The target is a DUF4168 domain-containing protein from an unclassified Acidithiobacillus.

Target sequence: MAFAAMSPSPGMQSGQGQPTQPSMQEPPAPSSVGHVNAQEMKNFAASVKEIQPINQHVQAIAANKSLSKEQKQEKVRSYGKQAMAILSEHHLTPDEYNSLIHKAETDPSFAKRANAEIQKIG

Starting nanobody binder, numbered sequentially along the chain: QVQLQESGGGLVQPGGSLRLSCAASGSGLNFPSMGWYRQDPGKGRELVALIFMFDSTYYAGSVKGRFTISRDNAKNTVYLEMSSLKPEDTAVYYCNALKLTRDNLLRSFWGQGTQVTVSS

Modelled complex:
């Protein structure tokens, strides 16, 4: 299902071109590169933690040699819907979540803040 | 532990194509992100492409339009299809995965690398 009214293609969201040169095109995460407020960080950290059991189930599916490729794909799709529901509960779209994951991958100071919040949960 | 095993590197002529694969063992492919970095001799690793949950992707500007990242969750494998290769793409390519570890940290995991050489 296409969440947001657009295709998930990263290039389509940017409205029109871009007058500047961001090395990344992350239009759905409008938080500036240095500022994600405290509530947004809590929402992100909670989402990461609550999605973790889903990731564990997906890993178990992949390792299950008695499932066909098609059966594995269907089960993974079902878990994807659960992950989307978790994100919605925390006021995140999938695109916003992925932009924060991208920032955690590429920005060490953000990663440190995110990990501090994840640690508080517990 | 998470193990990432790259394959598919090699020697190719300018304008050619290669497909890199990264098989994950010990975990499924439903990491917050997986992707590829590359490293020239004497330089740090440069991000090339990432794939996230729900199949959205990111590409470095230097490879956008020429490289495609995809994954097969049933095989725990992520792929990098490289086309229109240039000598500047010559590097060791490393598979990368971000995972929430048991001690509640998002940490990166790395494969051992596969050499791609683009040369006439």
């Amino acid at each position: 299902m296409a969440f947001a009214a657009m295709s998930p293609s990263p290039g389509m969201q940017s409205g029109q071109g871009q007058p500047t040169q961001p090395s990344m095109q992350e239009p759905p995460a409008p938080s500036s590169v240095g500022h994600v407020n405290a509530q947004e960080m809590k929402n992100f950290a909670a989402s990461v933690k609550e999605i973790q059991p889903i990731n564990q189930h997906v890993q178990a599916i992949a390792a299950n040699k008695s499932l066909s490729k098609e059966q594995k794909q269907e089960k993974v799709r079902s878990y994807g819907k659960q992950a989307m529901a978790i994100l919605s509960e925390h006021h995140l779209t999938p695109d916003e979540y992925n932009s924060l994951i991208h920032k955690a991958e590429t920005d060490p100071s953000f990663a440190k803040r995110a990990n501090a919040e994840i640690q508080k949960i517990g | 532990q998470v193990q990432l095993q790259e394959s598919g590197g090699g020697l190719v002529q300018p304008g050619g194509s290669l497909r890199l694969s990264c098989a994950a063992s010990g975990s499924g492919l439903n990491f917050p992100s997986m992707g590829w970095y590359r490293q020239d001799p004497g330089k740090g690793r440069e991000l090339v492409a990432l794939i996230f949950m729900f199949d959205s992707t990111y590409y470095a500007g230097s490879v956008k339009g020429r490289f495609t990242i995809s994954r097969d969750n049933a095989k725990n494998t992520v792929y990098l299809e490289m086309s229109s290769l240039k000598p500047e793409d010559t590097a060791v390519y490393y598979c990368n995965a971000l995972k929430l570890t048991r001690d509640n940290l998002l940490r990166s995991f790395w494969g051992q690398g596969t050499q791609v050489t683009v040369s006439s």

All structures and binding outcomes described here come from computation, not from measurement.

## Variant 1: position 54

If the starting binder, our first baseline, is given leucine in place of Phe54 in CDR2, it is predicted to bind the target far less strongly. The phenylalanine rests against target Ala83, whereas the leucine meets target Gly80 in a shifted pose. Such small residues leave a shallow surface on a helix, which a broad ring probably covers better than a branched chain. Phe54 stays.

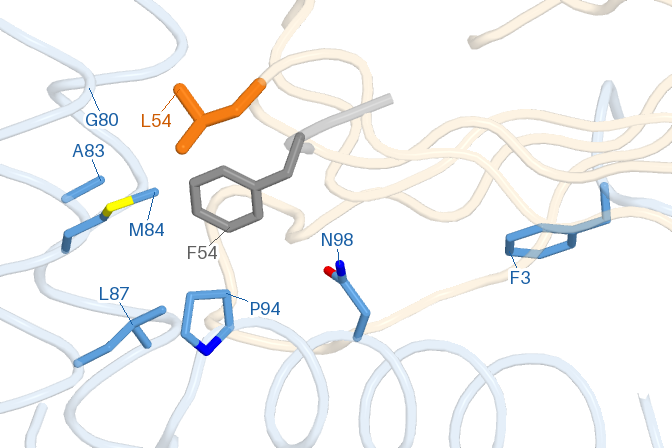
Leucine (orange) in place of binder Phe54 (gray), with target residues in blue, including Gly80, Ala83 and Met84. Here and below, any dashes link polar atoms that lie close in one sampled model; a bond that most other predictions lack is treated as absent in the text.

## Variant 2: positions 50 and 100

The binder bearing glycine in place of both Leu50 in CDR2 and Leu100 in CDR3 is expected to stick far worse than the baseline. Leu100 nestles against target Val48, Gln52 and Ile118, while Leu50 only grazes target His102 and Glu105. Neither glycine holds a contact, and the binder adopts a different pose. Lost hydrophobic surface and a looser backbone may both contribute. Both leucines are retained.

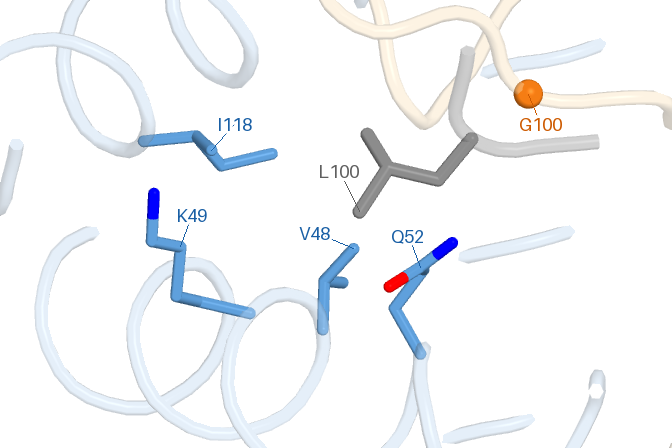
Glycine in place of binder Leu100, beside target Val48, Lys49, Gln52 and Ile118.

## Variant 3: positions 30 and 105

When arginine in place of Asn30 in CDR1 and methionine in place of Leu105 in CDR3 are introduced, predicted binding is greatly weakened. Arg30 keeps target Asn55 and adds Gln56, and Met105 lies against target Asn115 and Gln119 as the leucine does. The pose moves, but these contacts do not explain the loss. Neither swap is kept.

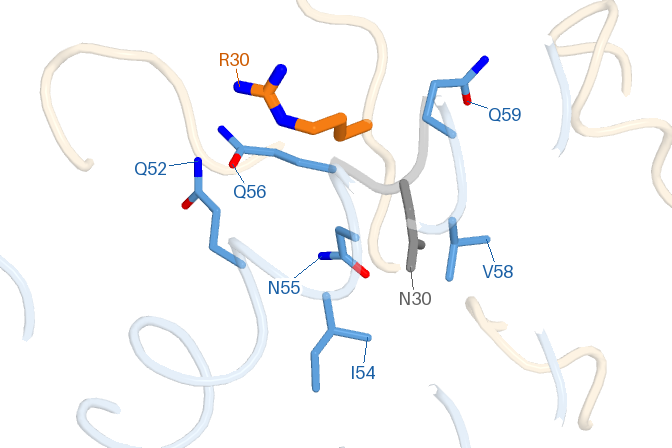
Arginine in place of binder Asn30, near target Gln52, Asn55, Gln56 and Gln59.

## Variant 4: positions 53 and 99

Modelled binding, given valine in place of Met53 in CDR2 and glutamine in place of Lys99 in CDR3, drops sharply. Met53 brushes target Ile51 and Asn55, while the shorter valine brushes only Asn55. Position 99 has no stable partner either way. The binder shifts, bringing its Glu46 against target Ser23. Methionine's reach or lysine's charge may matter, but such faint contacts cannot settle the question. The baseline stands.

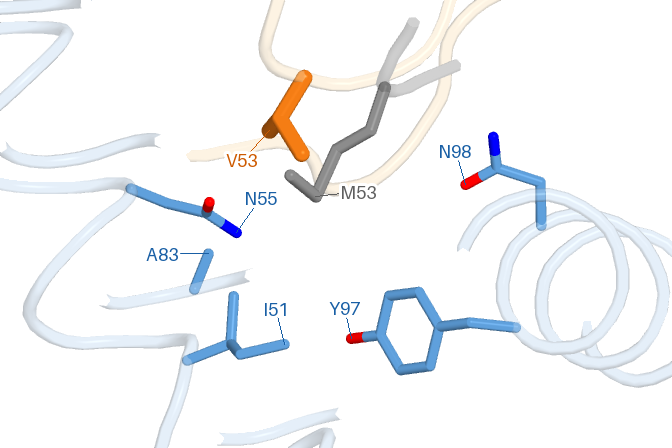
Valine in place of binder Met53, with target Ile51, Asn55, Ala83, Tyr97 and Asn98.

## Variant 5: positions 32 and 104

If the binder takes threonine in place of Pro32 in CDR1 and serine in place of Asn104 in CDR3, it is expected to bind far less strongly. In the baseline, Pro32 sits against target Ile101, and Asn104 hydrogen-bonds to target Lys49 and, through its backbone, to Gln119. The variant cannot be placed reliably on the target, so there are no new contacts to compare. Removing proline may loosen CDR1, and serine may fall short of the lysine. Both swaps are discarded.

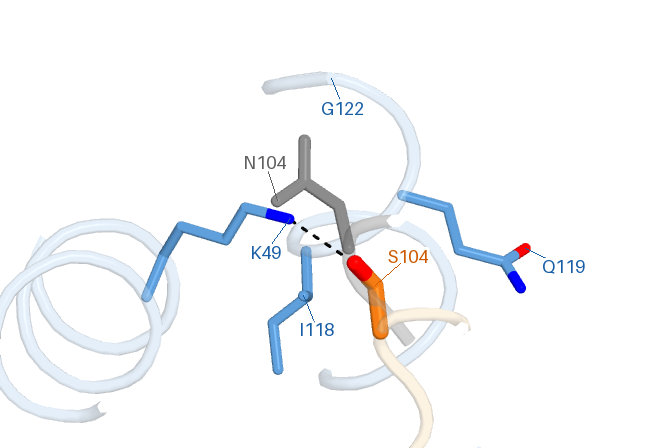
Serine in place of binder Asn104, with target Lys49, Ile118, Gln119 and Gly122.

## Variant 6: position 50

The binder bearing glutamate in place of Leu50 is predicted to hold the target far worse than the baseline. The leucine's light touch on target His102 and Glu105 disappears, and the glutamate finds no lasting partner as the pose shifts. A negative charge near target Glu105 would plausibly be repelled, so even a marginal contact can restrict the chemistry allowed. Leu50 remains.

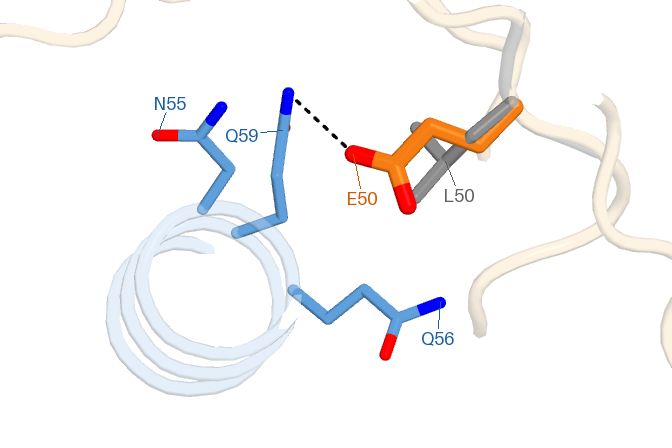
Glutamate in place of binder Leu50, with the old binder overlaid on the new pose and target Asn55, Gln56 and Gln59 drawn.

## Variant 7: position 30

When aspartate in place of Asn30 is introduced into the baseline, predicted binding improves. The aspartate keeps the contact with target Asn55 and adds Gln56. In the adjusted pose, binder Asn76 and the backbone of binder Asn73 hydrogen-bond to target Gln59, and binder Asn96 bonds to target Glu105. Aspartate is nearly the same shape as asparagine but a stronger hydrogen-bond acceptor, which may suit this amide-rich stretch of helix. Asp30 joins the baseline.

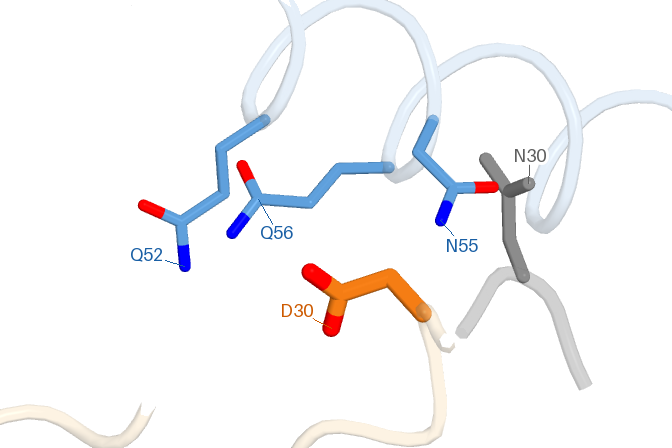
Aspartate in place of binder Asn30, with the old binder overlaid on the new pose beside target Gln52, Asn55 and Gln56.

## Variant 8: position 104

Computed binding, given glycine in place of Asn104, drops. The backbone hydrogen bond to target Gln119 survives, since it needs no side chain. The asparagine's bond to target Lys49 and its packing against Lys49 and Ile118 vanish, and the shifted binder also loses the bond from its Asn96 to target Glu105. The side chain appears to help anchor CDR3, and Asn104 stays.

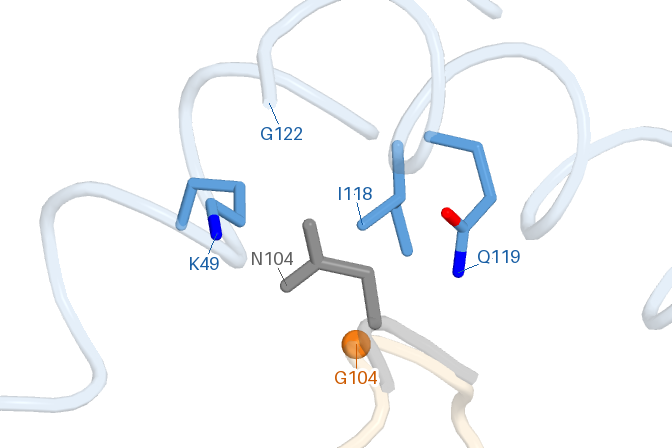
Glycine in place of binder Asn104, near target Lys49, Ile118 and Gln119.

## Variant 9: positions 105 and 108

If CDR3 receives serine in place of Leu105 and arginine in place of Ser108, the binder is predicted to bind more strongly. Ser105 trades the leucine's packing against target Asn115 and Gln119 for a hydrogen bond to Gln119. Where Ser108 hardly reaches target Glu105, the long arginine lies along it and bonds to its backbone.

As the pose adjusts, binder Met53 meets target Ala83 and binder Tyr58 meets target His102, although the backbone bonds from binder Asn73 and Asn104 are lost. A hydroxyl beside an amide and a positive charge beside an acid both make chemical sense, but neither swap can be credited alone. Both enter the baseline alongside Asp30.

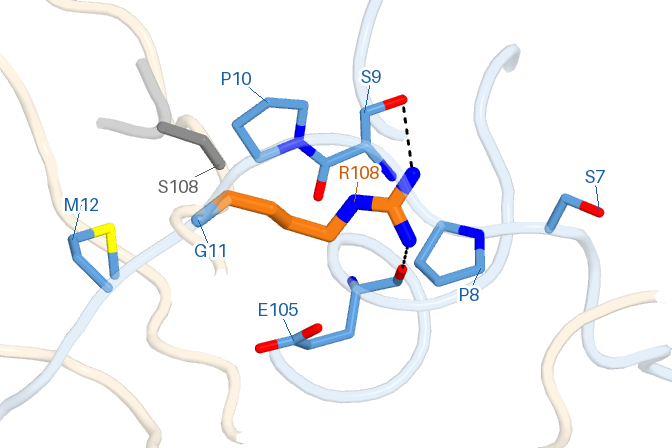
Arginine in place of binder Ser108, with target Glu105 and the stretch from Ser7 to Met12.

## Variant 10: position 100

The binder bearing histidine in place of Leu100 is expected to stick worse than the baseline. Histidine keeps the contacts with target Val48, Lys49, Gln52 and Ile118 and even adds a side-chain hydrogen bond to Gln52. However, the pose shifts, binder Met53 leaves target Ala83, and binder Asp30 loses the bond it makes to target Gln52 in the current baseline. A polar ring probably suits the valine and isoleucine less well than leucine does. Leu100 is kept.

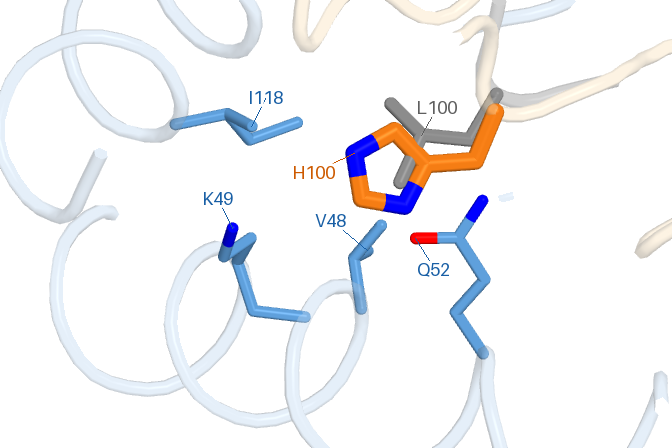
Histidine in place of binder Leu100, among target Val48, Lys49, Gln52 and Ile118.

## Variant 11: positions 30 and 52

When asparagine in place of Asp30 is combined with isoleucine in place of Phe52 in CDR2, modelled binding is greatly weakened. Asn30 still touches target Asn55 and Gln56 but lacks the bond to Gln52. Phe52 spans target Pro27, Asn98, Ile101 and His102, of which isoleucine keeps only Asn98 and Ile101.

Some contacts form elsewhere, but binder Leu47 parts from target His102 and binder Leu106 from target Phe44. Because the variant also undoes an earlier gain, the ring's share of the loss is uncertain. Asp30 and Phe52 remain.

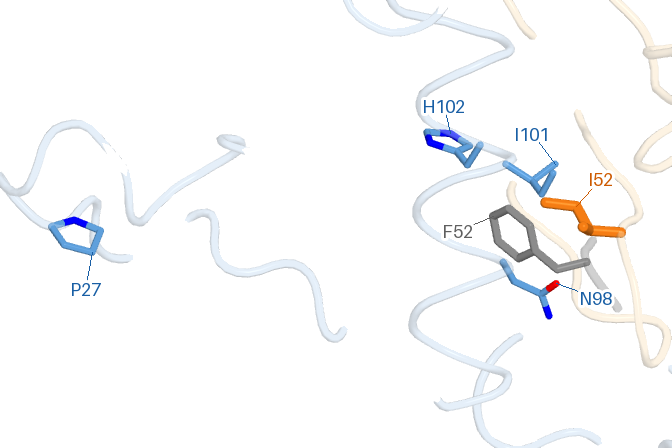
Isoleucine in place of binder Phe52, beside target Pro27, Asn98, Ile101 and His102.

## Variant 12: positions 29 and 32

Predicted binding, given asparagine in place of Leu29 and tyrosine in place of Pro32, both in CDR1, stays about level. Position 29 touches target Gln59 either way. The tyrosine keeps target Ile101 and extends to Val48 and Gln52, hydrogen-bonding to their backbones. Meanwhile binder Asp30 loses its bond to target Gln52, and binder Leu47 and Leu50 leave target His102. Gains and losses seem to cancel, and the baseline is unchanged.

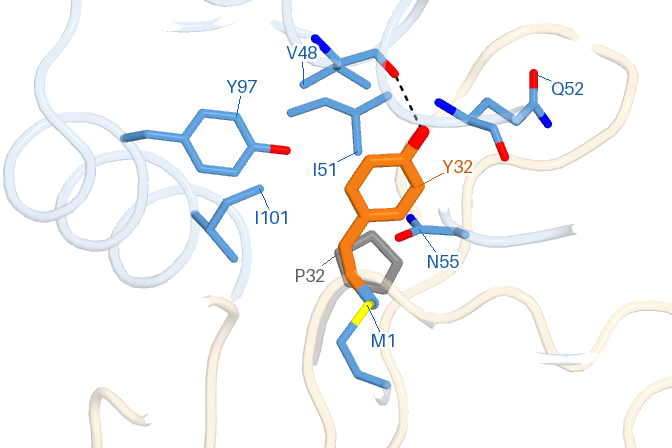
Tyrosine in place of binder Pro32, with target residues including Val48, Gln52 and Ile101.

## Variant 13: position 106

If CDR3 carries arginine in place of Leu106, the binder is predicted to bind far less strongly. The leucine tucks against target Phe44, Val48 and Ile118 while its backbone bonds to target Asn115. Arginine holds none of these contacts, probably because its charge is costly to bury in a hydrophobic patch. The binder shifts and picks up target Val58, Gln59 and Ala104 through other residues, but loses contacts at target Gln52 and His102. Leu106 stays.

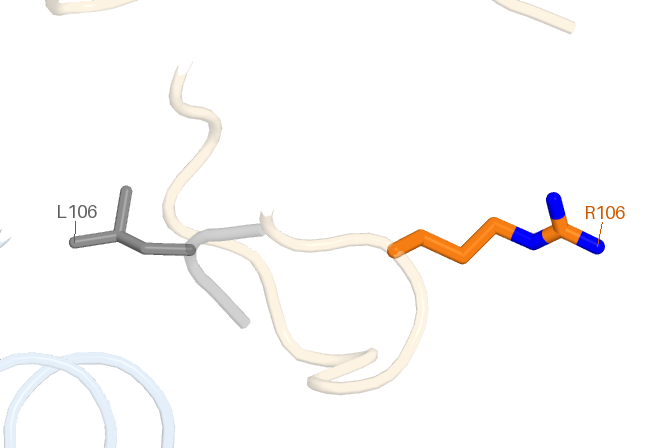
Arginine in place of binder Leu106, with the old binder overlaid on the new pose and no target residue near enough to draw.

## Variant 14: positions 97 and 105

The binder bearing glutamate in place of Ala97 and asparagine in place of Ser105, both in CDR3, is expected to grip the target worse than the baseline. Ala97 skims target Glu105, whereas Glu97 has no settled contact, perhaps because like charges repel. Asn105 leans on target Asn115 and gives up the serine's bond to Gln119. Binder Asn104 regains its backbone bond to that glutamine, but contacts with target Phe44, Gly80 and His102 are lost elsewhere. Neither swap is carried forward.

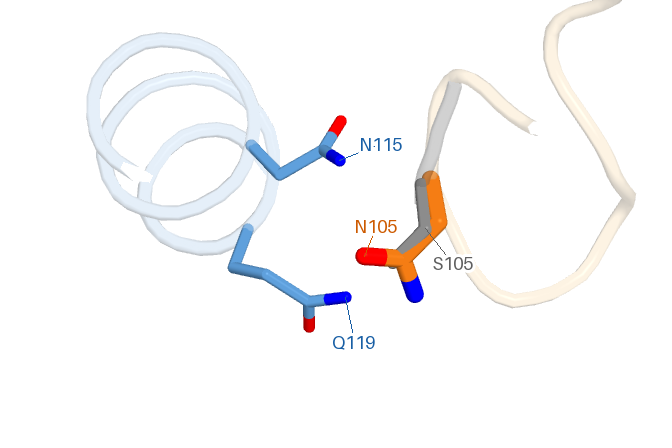
Asparagine in place of binder Ser105, next to target Asn115 and Gln119.

## Variant 15: position 109

When histidine in place of Phe109 is introduced into CDR3, computed binding is left essentially unchanged. The pose shifts, but neither ring makes a persistent contact with the target, so there is presumably little to gain or lose at the interface. The baseline keeps Phe109.

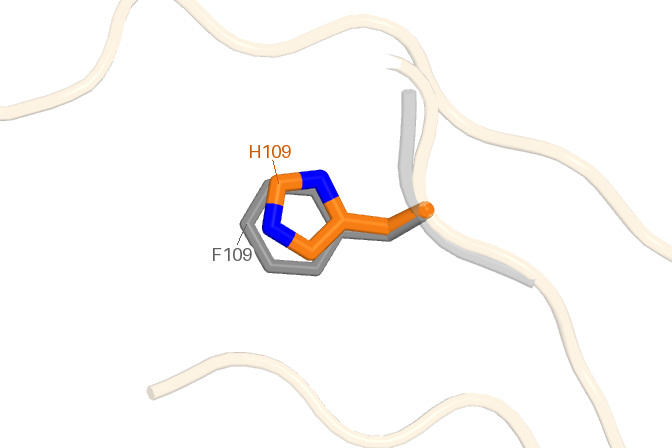
Histidine in place of binder Phe109, with the old binder overlaid on the new pose and no target residue within drawing range.

## Variant 16: positions 59 and 99

Modelled binding, given threonine in place of Tyr59 in CDR2 and histidine in place of Lys99 in CDR3, stays roughly level. Position 59 does not engage the target in either form, and position 99 only grazes target Gln52. The backbone of binder Gly28 gains a bond to target Gln56, while some packing slips, including that on target Phe44 and His102. Both swapped sites appear peripheral, and neither swap is adopted.

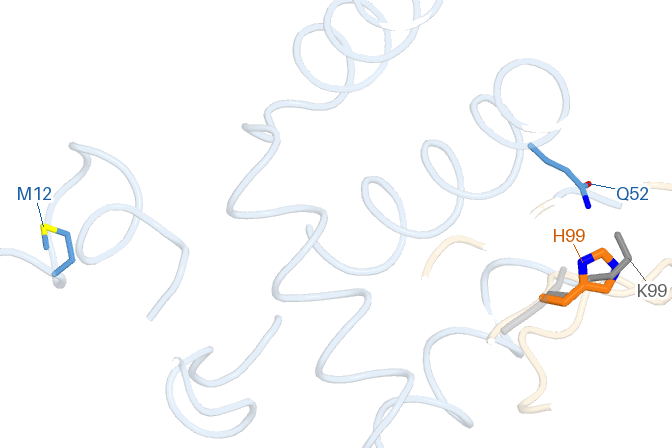
Histidine in place of binder Lys99, with target Met12 and Gln52.

## Variant 17: position 56

If the binder is given arginine in place of Ser56 in CDR2, it is expected to bind about as strongly as the baseline. The serine lightly touches target Asn98, while the arginine forms a salt bridge with target Asp95. Surface charge pairs often repay little more than the cost of shedding water and ordering a long side chain, which may be the case here. Ser56 is retained.

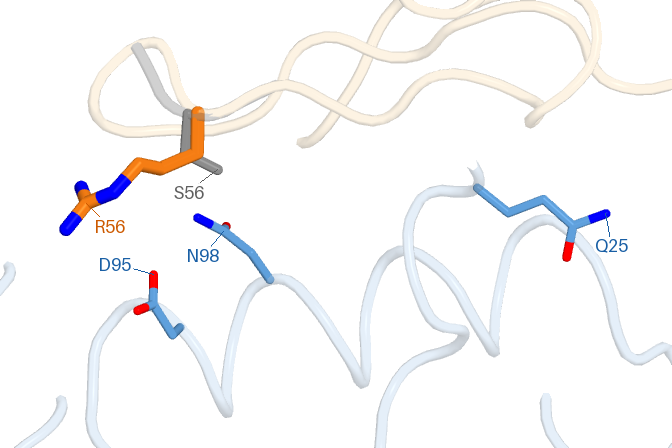
Arginine in place of binder Ser56, near target Gln25, Asp95 and Asn98.

## Variant 18: positions 32 and 98

The binder bearing valine in place of Pro32 in CDR1 and lysine in place of Leu98 in CDR3 is predicted to stick far worse than the baseline. Both original residues press on target Ile101, and Leu98 also meets target Glu105. No trustworthy pose emerges for the variant. Lysine may be unwelcome beside the isoleucine, or valine may distort CDR1, but the two effects cannot be separated. Both swaps are dropped.

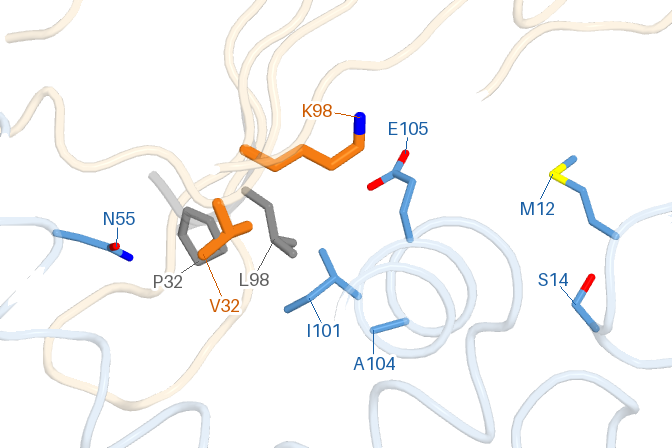
Lysine in place of binder Leu98 and valine in place of binder Pro32, with target residues including Ile101, Ala104 and Glu105.

## What the predictions favor

The best design overall is variant 9, which carries aspartate in place of Asn30, serine in place of Leu105 and arginine in place of Ser108. It is predicted to bind far better than the starting binder, and its interface is modelled with confidence.

Final sequence: QVQLQESGGGLVQPGGSLRLSCAASGSGLDFPSMGWYRQDPGKGRELVALIFMFDSTYYAGSVKGRFTISRDNAKNTVYLEMSSLKPEDTAVYYCNALKLTRDNSLRRFWGQGTQVTVSS

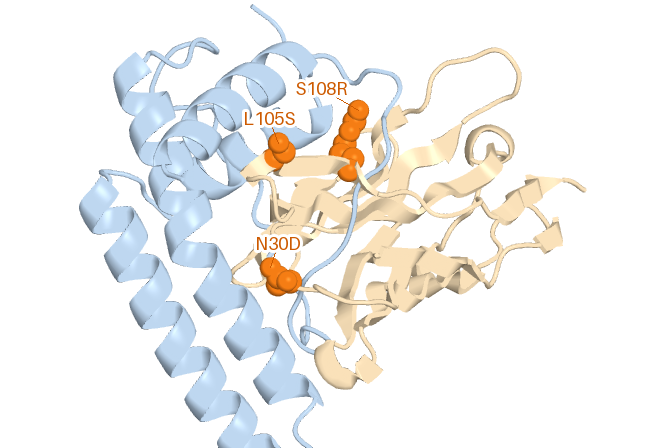
The whole final complex, with the target in pale blue, the binder in pale orange and the side chains that differ from the start as orange spheres.

The predictions favor hydrophobic side chains at the main anchor points. Binder Leu100 and Leu106 together cover the patch formed by target Phe44, Val48 and Ile118, and a single swap at either site lowers predicted binding. In CDR2, the ring of Phe54 is preferred to leucine against target Gly80, Ala83, Met84 and Pro94. Binder Pro32, Phe52 and Leu98 gather around target Ile101, though the evidence for them comes only from paired swaps, and tyrosine is tolerated at position 32 in one such pair.

Around these anchors, the predictions favor polar side chains matched to their neighbors. On the binder, that means aspartate at 30 facing target Gln52, Asn55 and Gln56, and asparagine at 104 reaching target Lys49. Serine at 105 and arginine at 108 are favored as a pair, bonding to target Gln119 and Glu105 respectively. That glutamate also accepts hydrogen bonds from binder Ser33, Tyr37 and Asn96.

The predictions argue against putting polar or charged residues at the leucine anchors, cutting contact residues back to glycine, and placing acids near target Glu105. Threonine and valine at binder position 32 deserve caution, although neither is tested alone. An extra hydrogen bond or salt bridge does not guarantee better predicted binding, and polar gains look most promising when the existing hydrophobic packing stays intact.